# Side-chain changes at a nanobody interface with an Abi-like protein

## The starting design

The starting design was a 126-residue nanobody modelled against a patch of helices and loops on an Abi-like protein from Micromonospora. Every structure and outcome described here came from computational prediction, not measurement.

Target sequence, possibly a single domain: MDEDEARRMIALLSPERMAPYLNRCAGNSVAAIRLYYWNIDVTRALQAHLPFFEPILRNSMAAQLATLTGRVDWWHAGALPLRKPEAARLDRALQACGPRQPSLRVGDVLTELSLGFWAALLGREYEMTLWRPALRHAFPEYRGARGPLHRDLHHLNRLRNRMAHHEPIHHRHLAADNEKIFLIMGYVSSFAATSVRANDRVPEELARKPKL

Starting nanobody: EVQLQASGGGLVQAGGSLRLSCAASGRTDGLYITAWFRQAPGKEREFVTAIFLVNGSASYTDSVKGRFTISRDNAKNTVYLEMNSLKPEDTAVYYCATVRGGEAGPITSEEFYQYWGQGTQVTVSS

Predicted structure:
Amino acid sequence: MDEDEARRMIALLSPERMAPYLNRCAGNSVAAIRLYYWNIDVTRALQAHLPFFEPILRNSMAAQLATLTGRVDWWHAGALPLRKPEAARLDRALQACGPRQPSLRVGDVLTELSLGFWAALLGREYEMTLWRPALRHAFPEYRGARGPLHRDLHHLNRLRNRMAHHEPIHHRHLAADNEKIFLIMGYVSSFAATSVRANDRVPEELARKPKL
Amino acid sequence: EVQLQASGGGLVQAGGSLRLSCAASGRTDGLYITAWFRQAPGKEREFVTAIFLVNGSASYTDSVKGRFTISRDNAKNTVYLEMNSLKPEDTAVYYCATVRGGEAGPITSEEFYQYWGQGTQVTVSS
Repeated sequence: MDEDEARRMIALLSPERMAPYLNRCAGNSVAAIRLYYWNIDVTRALQAHLPFFEPILRNSMAAQLATLTGRVDWWHAGALPLRKPEAARLDRALQACGPRQPSLRVGDVLTELSLGFWAALLGREYEMTLWRPALRHAFPEYRGARGPLHRDLHHLNRLRNRMAHHEPIHHRHLAADNEKIFLIMGYVSSFAATSVRANDRVPEELARKPKL
Repeated sequence: EVQLQASGGGLVQAGGSLRLSCAASGRTDGLYITAWFRQAPGKEREFVTAIFLVNGSASYTDSVKGRFTISRDNAKNTVYLEMNSLKPEDTAVYYCATVRGGEAGPITSEEFYQYWGQGTQVTVSS
């Protein structure tokens, strides 16, 4: 791609969208476009883990909530002492599923609950009510405290949100982000972490990051 | 079309131990929870324990906590119930039952489970 082609593409994407890349590349249009394409490629590689990471995590945590409450529909009225923000997110998920018939499916409700919801259930407010009696058992390979795990999941949720909104991630410590995904997946299941890592393309994309 | 085979029952003296097995065959993909129920003579069938097949999480009725342990071997499609410190009150026909994922409901309810095995008799003498 020559400089004229790069300038034409930047105009089409808008200067505002390209500003993070242009700033990183000291205004070099060709370098900025190369970095933009690389950001897409590394985002795709990281996103490939999420269809494993998110269901594995939420299914493990949901099973512990079901055990705690004695119901597979653990959200049943009064079953969990959810605080207002989490109760509101659950309410929204239930309303999103509400017109479905003939019956409400557990999997549909779980799918409507984002990574942010599951991370929030590891918050300090739930140490005694959810973590100690149930949710720590969702992570059978984890021997640590609730706090560090909560912070790590919160961090990964922010990454997931940036990727979902097509925001730049090239500035992040992406090797560390990638290793954290596998670390937490391994807390749930070492088999799952090993299996998904076998097709991890993130190191390959990191090795080809454009030099500035 | 899931068939469950319950086995391992027998006669044992109070304080003794037994291990029950529930082997699943047929279309076992998507099985989610396996439970044990029991029915004593003249009584209604009651929930004993359940296990989530994905991660081994278990729930127990109060009267068996600390004495009974449920486990699974997913490679063999088999769930086990280790019964220790048996009491005459544990005398019953024991049934295993299972359900596919996706259904809402209480884990302790008979109606929640789709497939049932034949019972195995456990008799605990005093």

Numbering is sequential along each chain, not by an antibody scheme. In CDR3, Gly102, Gly105 and Ile107 formed backbone-to-backbone hydrogen bonds with target Val106, Val72 and Gly70, respectively. In CDR2, Phe52 lay against target Ala63 and Ala66, while Tyr32 of CDR1 and Phe112 of CDR3 met target Val72.

Each candidate was made from the best design so far, called the reference, and compared with it. Changes were carried forward only where stated.

## CDR2 and the CDR3 backbone

The first candidate combined Ser57Ala and Gly102Asp. Ser57 had hydrogen-bonded to target Gln64, and Gly102 to the backbone of target Val106. The pair was computed to be favorable and was carried forward. Asp102 kept the backbone bond, adding a salt bridge to target Arg105 and a hydrogen bond to the backbone of target Gly107. Binder Ala57 and Ser59 met target Ala63 and Thr67, respectively. The charge pairing plausibly helped, although neither change was tested alone.

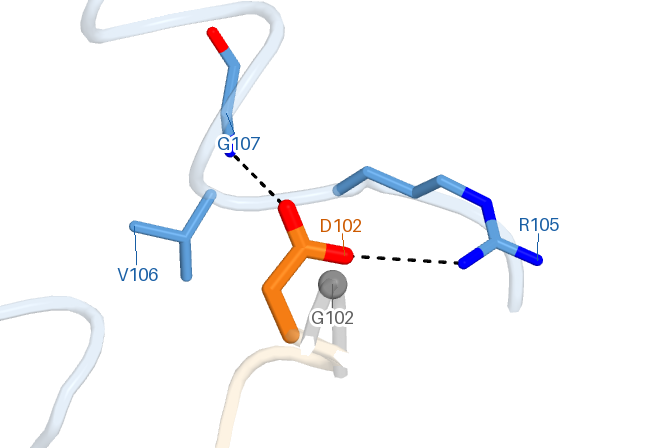
Gly102Asp beside target Arg105, Val106 and Gly107, with the old side chain gray, the new one orange and target residues blue. Each close-up shows one of several predicted models, with close polar atoms joined by dashes; the text counts only contacts that most of the models share.

Phe52Trp enlarged a ring that rested against target Ala63, Ala66, Thr67 and Val72. This change was computed to be strongly unfavorable. No reliable binding arrangement emerged, perhaps because the indole was too large for the space that phenylalanine filled.

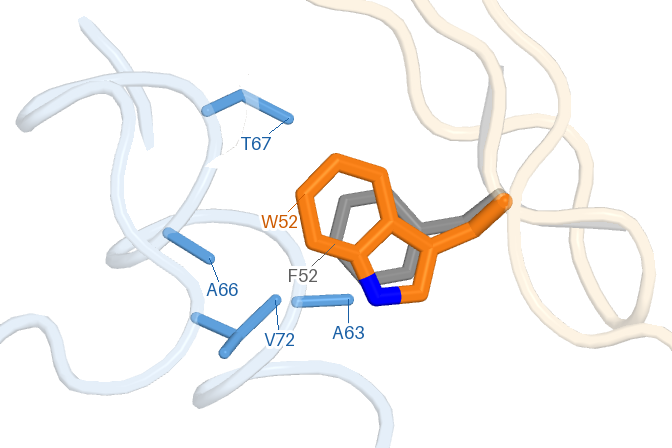
Phe52Trp with target Ala63, Ala66, Thr67 and Val72.

Ile107Leu altered a residue that contacted target Gly70 and bonded to its backbone. The computed effect was neutral. Leu107 preserved these interactions and also reached target Arg71 and Val72, so wider contact did not by itself improve the design.

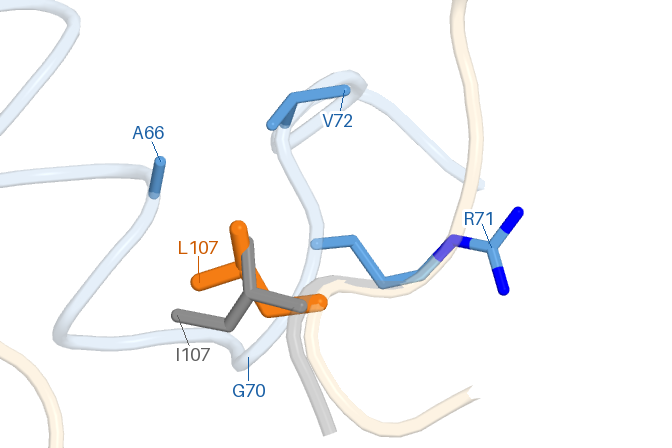
Ile107Leu with target Ala66, Gly70, Arg71 and Val72.

Ala58Ser was paired with Gly105Pro. Ala58 had grazed target Thr67, while the Gly105 backbone had hydrogen-bonded to target Val72 and Asp73. The candidate was computed to be strongly unfavorable and could not be placed with confidence. Proline lacks an amide hydrogen and restricts the backbone, either of which could have disrupted that bonding, though Ser58 may have contributed.

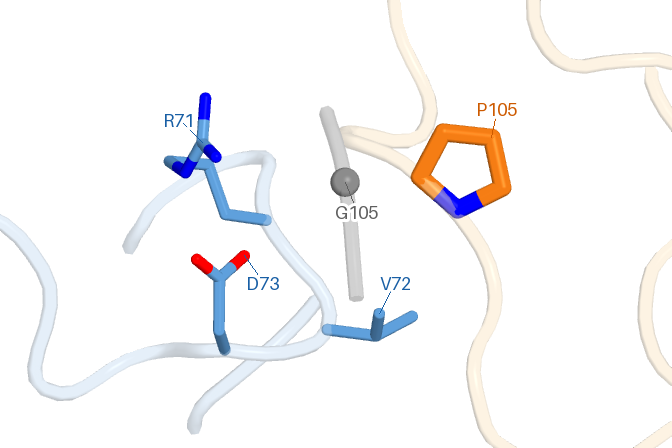
Gly105Pro laid onto the earlier design's pose, beside target Arg71, Val72 and Asp73.

Tyr32Gly and Phe52Tyr came next. Tyr32 had only brushed target Val72 in the reference, whereas Phe52 sat against that residue and the adjoining helix. Together they were computed to be highly unfavorable, leaving the binding geometry uncertain. An added hydroxyl in a largely nonpolar site, loss of the CDR1 ring, or both could have been responsible.

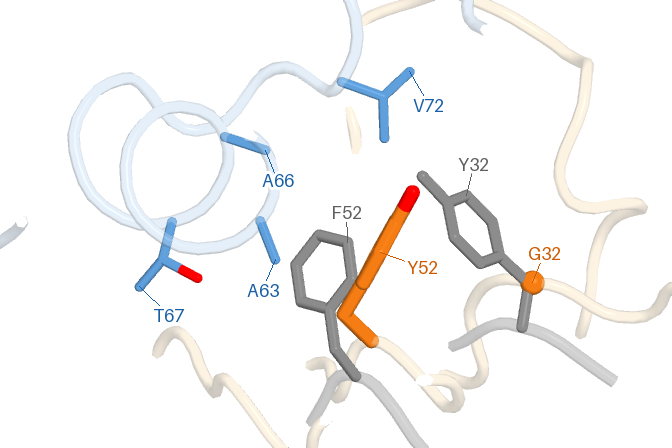
Phe52Tyr and Tyr32Gly with target Ala63, Ala66, Thr67 and Val72.

## CDR3 along the target's Gly70–Asp73 loop

Gly105Val and Pro106Glu replaced the glycine bonded to target Val72 and Asp73 and the proline lying against target Arg71. The result was computed to be strongly unfavorable. Although glutamate could in principle pair with arginine, no dependable complex was predicted. A branched side chain at binder position 105 may have prevented close approach, but the changes were not separated.

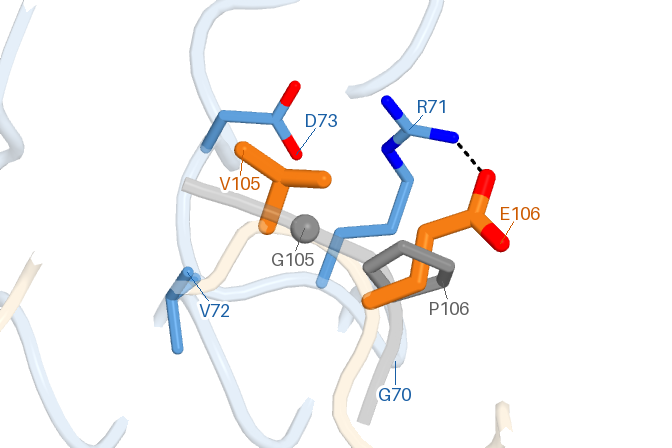
Gly105Val and Pro106Glu with target Gly70 through Asp73.

Pro106Lys changed only the residue resting on target Arg71. It was computed to make little difference. Lysine maintained the contact despite its like charge, suggesting that the proline ring was not essential.

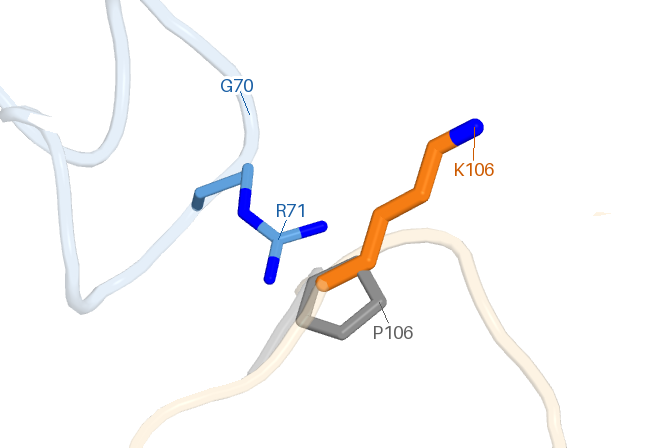
Pro106Lys with target Gly70 and Arg71.

Gly105Thr added a side chain where the binder backbone bonded to target Val72 and Asp73. This single change was computed to be strongly unfavorable, and the nanobody had no well-defined placement. The position probably required the small size of glycine or a backbone conformation that other residues adopt poorly.

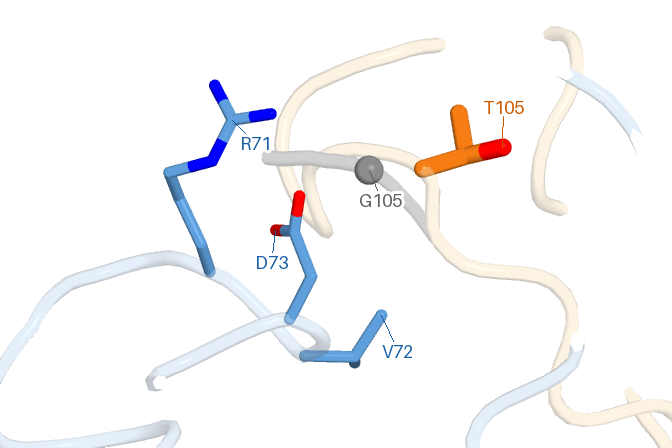
Gly105Thr with target Arg71, Val72 and Asp73.

## CDR1 and the CDR3 side chains

Gly30Asp accompanied Glu103Ser. Gly30 had no persistent target contact, and Glu103 only skimmed target Val72, Leu104 and Val106. The combination was computed to be neutral. Asp30 likewise found no steady partner, and Ser103 remained in marginal contact with the two target valines, consistent with both positions being peripheral in this reference.

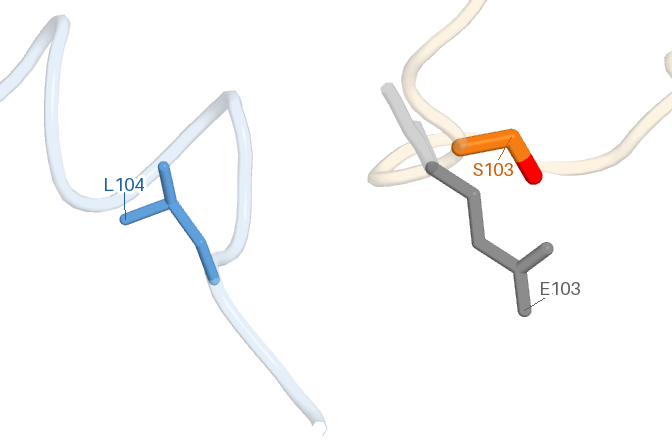
Glu103Ser with target Leu104.

Ala104Met and Ile107Leu changed residues touching target Asp73 and Gly70, respectively. This candidate was computed to be unfavorable. Met104 contacted target Trp75, Leu104, Arg105 and Val106 instead of Asp73, while Leu107 kept its backbone bond and added target Val72. Because Ile107Leu alone had been neutral, methionine was the likelier cause, possibly because its bulk shifted CDR3.

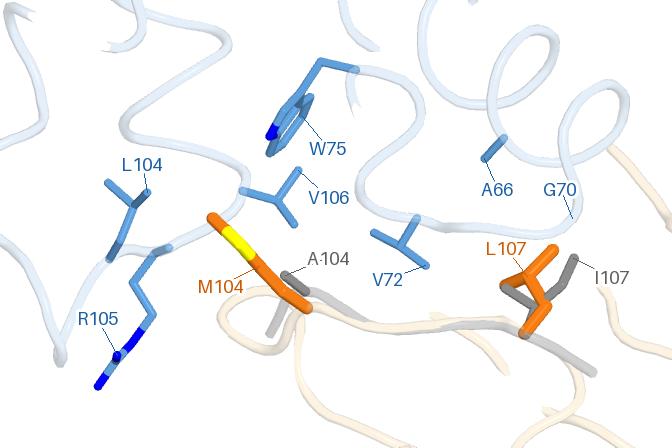
Ala104Met and Ile107Leu with target residues including Gly70, Val72, Trp75 and Leu104.

Ile33Leu was then combined with Ile107Leu. Ile33 had lightly touched target Val72, and Ile107 had lain against target Gly70. Computed to be favorable, this candidate became the reference. Leu33 still made only slight contact, but Leu107 met target Ala66, Gly70 and Val72 with its backbone bond intact, and binder Ala104 gained a backbone-to-backbone hydrogen bond with target Leu104. Since Ile107Leu had not helped alone, Leu33 may have acted indirectly by adjusting how CDR3 settled.

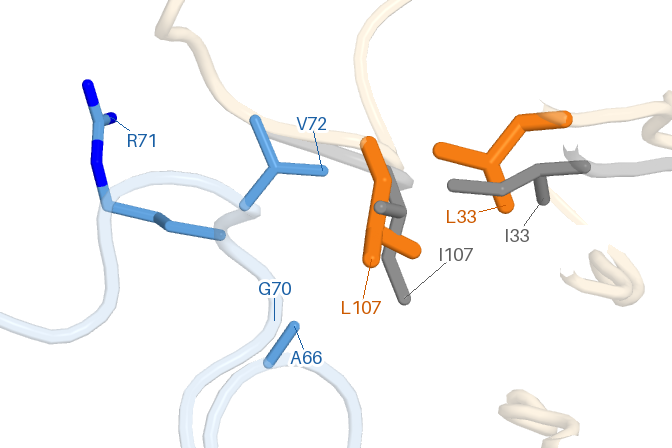
Ile107Leu and Ile33Leu with target Ala66, Gly70, Arg71 and Val72.

## The target's Asn59–Thr67 helix and adjoining loop

Ser59Thr and Gly105Phe altered the serine beside target Thr67 and the glycine bonded to target Val72 and Asp73. They were computed to be strongly unfavorable. Thr59 added a hydrogen bond to the backbone of target Thr67, but Phe105 lost the glycine's bonds. Binder Tyr32 and Phe52 also parted from target Val72, and binder Asp102 no longer lay closely against target Arg105. The new ring probably pried the surfaces apart, in keeping with the Gly105Thr result.

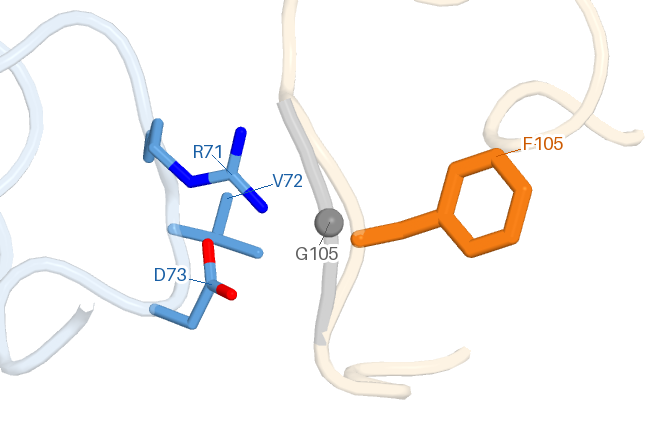
Gly105Phe with target Arg71, Val72 and Asp73.

Leu107Thr put a smaller, polar residue where leucine had met target Ala66, Gly70 and Val72. The change was computed to be unfavorable. Thr107 gained a further hydrogen bond to the backbone of target Gly70 and touched Arg71, but gave up Ala66 and Val72. Binder Phe52 also lost target Val72. Nonpolar coverage appeared to matter more here than the added bond.

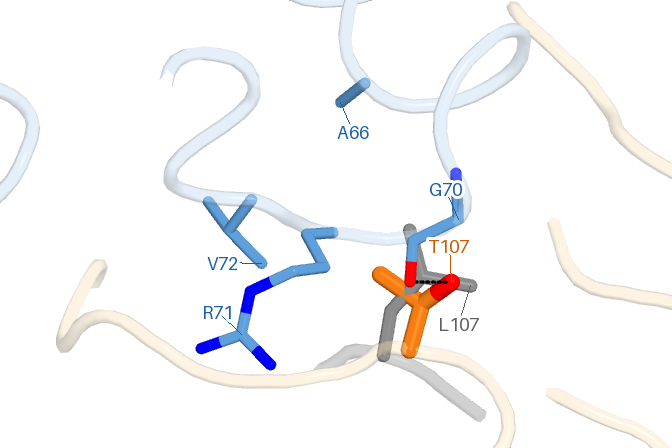
Leu107Thr with target Ala66, Gly70, Arg71 and Val72.

Leu33Ile and Ala57Pro affected residues that grazed target Val72 and rested on target Ala63, respectively. The pair was computed to be unfavorable. Pro57 reached target Gln64 as well as Ala63, but binder Tyr32 lost target Val72 and binder Leu107 lost target Ala66. This fitted an indirect role for Leu33, although a proline-stiffened CDR2 was also a possible cause.

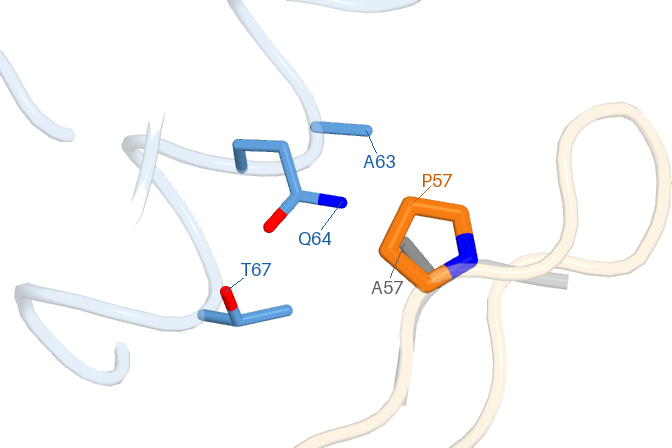
Ala57Pro with target Ala63, Gln64 and Thr67.

Val54Phe enlarged a CDR2 residue that had no consistent target contact. It was computed to be strongly favorable and entered the reference. Phe54 lay against target Asn59 and Ala63, while binder Ala57 relinquished its contact with the latter. The ring apparently reached helix surface that valine could not, with the small target alanine leaving room for it.

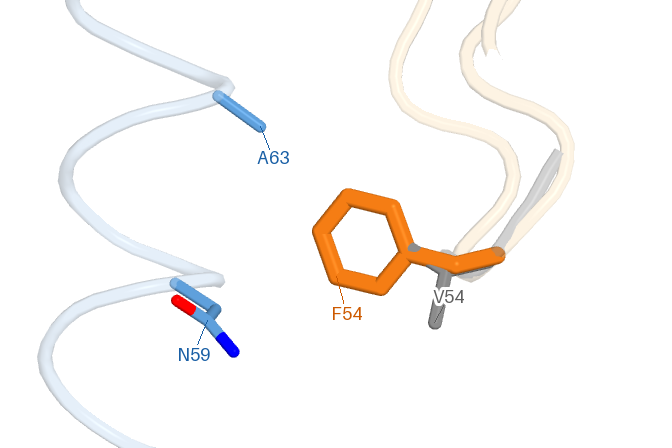
Val54Phe with target Asn59 and Ala63.

Asn55Gln was tested with Gly105Lys. Asn55 had brushed target Ser60 and Ala63, and Gly105 had bonded to target Val72 and Asp73. The outcome was computed to be highly unfavorable. Lys105 kept the bond to Val72 but not to Asp73, and binder Tyr32 lost target Val72. Gln55 took over target Asn59 and Ala63 from Phe54, while binder Ala57 returned to Ala63. Both displacement of the ring and loss of the glycine could have contributed.

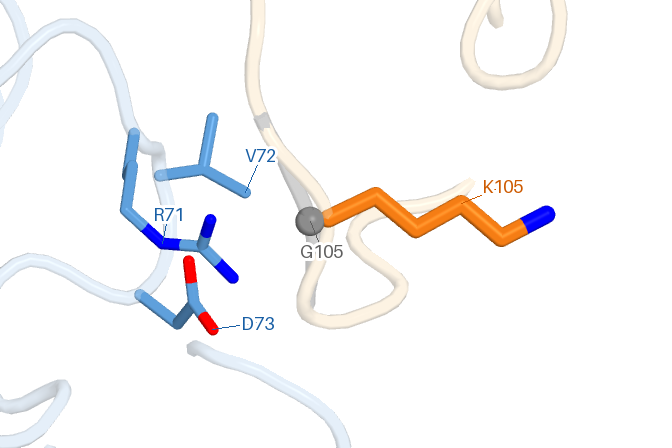
Gly105Lys with target Arg71, Val72 and Asp73.

Pro106Tyr replaced the proline lying against target Arg71. This was computed to be strongly unfavorable. Tyr106 still met that arginine, while binder Ala104 no longer nestled against target Leu104. The bulky ring may have shifted CDR3, but the contacts did not explain so large an effect.

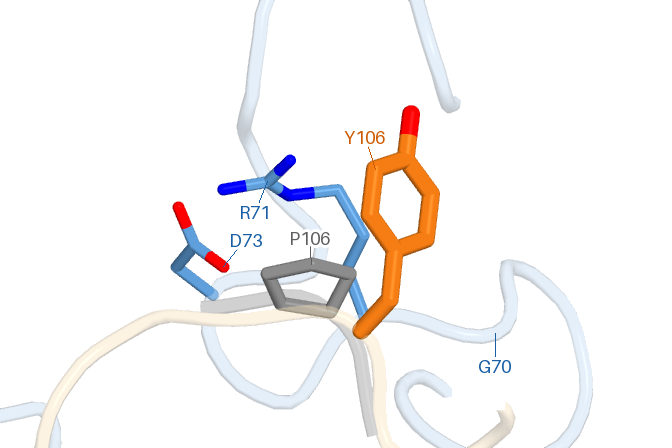
Pro106Tyr with target Gly70, Arg71 and Asp73.

## The complete interface

The best design carried Ile33Leu, Val54Phe, Ser57Ala, Gly102Asp and Ile107Leu. It was computed to be far more favorable than the start, with a confidently predicted interface that also included a hydrogen bond between binder Glu103 and target Ser103.

Final nanobody: EVQLQASGGGLVQAGGSLRLSCAASGRTDGLYLTAWFRQAPGKEREFVTAIFLFNGAASYTDSVKGRFTISRDNAKNTVYLEMNSLKPEDTAVYYCATVRGDEAGPLTSEEFYQYWGQGTQVTVSS

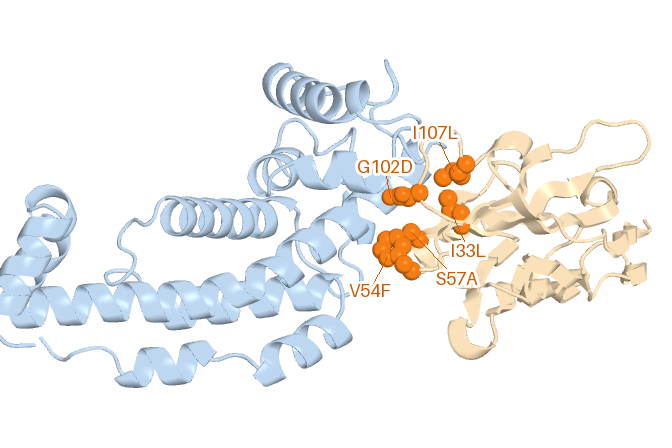
The final complex, with the target pale blue, the binder pale orange and side chains differing from the start as orange spheres.

The predictions favored a binder whose CDR3 backbone bonded directly to the target, with glycine at position 105 against target Val72 and Asp73. Around it, they favored a small residue at binder position 104, proline or lysine at 106, and leucine at 107 together with leucine at 33. Aspartate at 102, introduced alongside Ala57, complemented target Arg105. On the target helix, the preferred side chains were phenylalanines at binder positions 52 and 54.

The predictions argued against replacing binder Gly105, enlarging Phe52, or introducing methionine at 104, tyrosine at 106 or threonine at 107. Added contacts did not improve predicted binding when they came at the expense of the CDR3 backbone bonds or the nonpolar cluster around target Val72.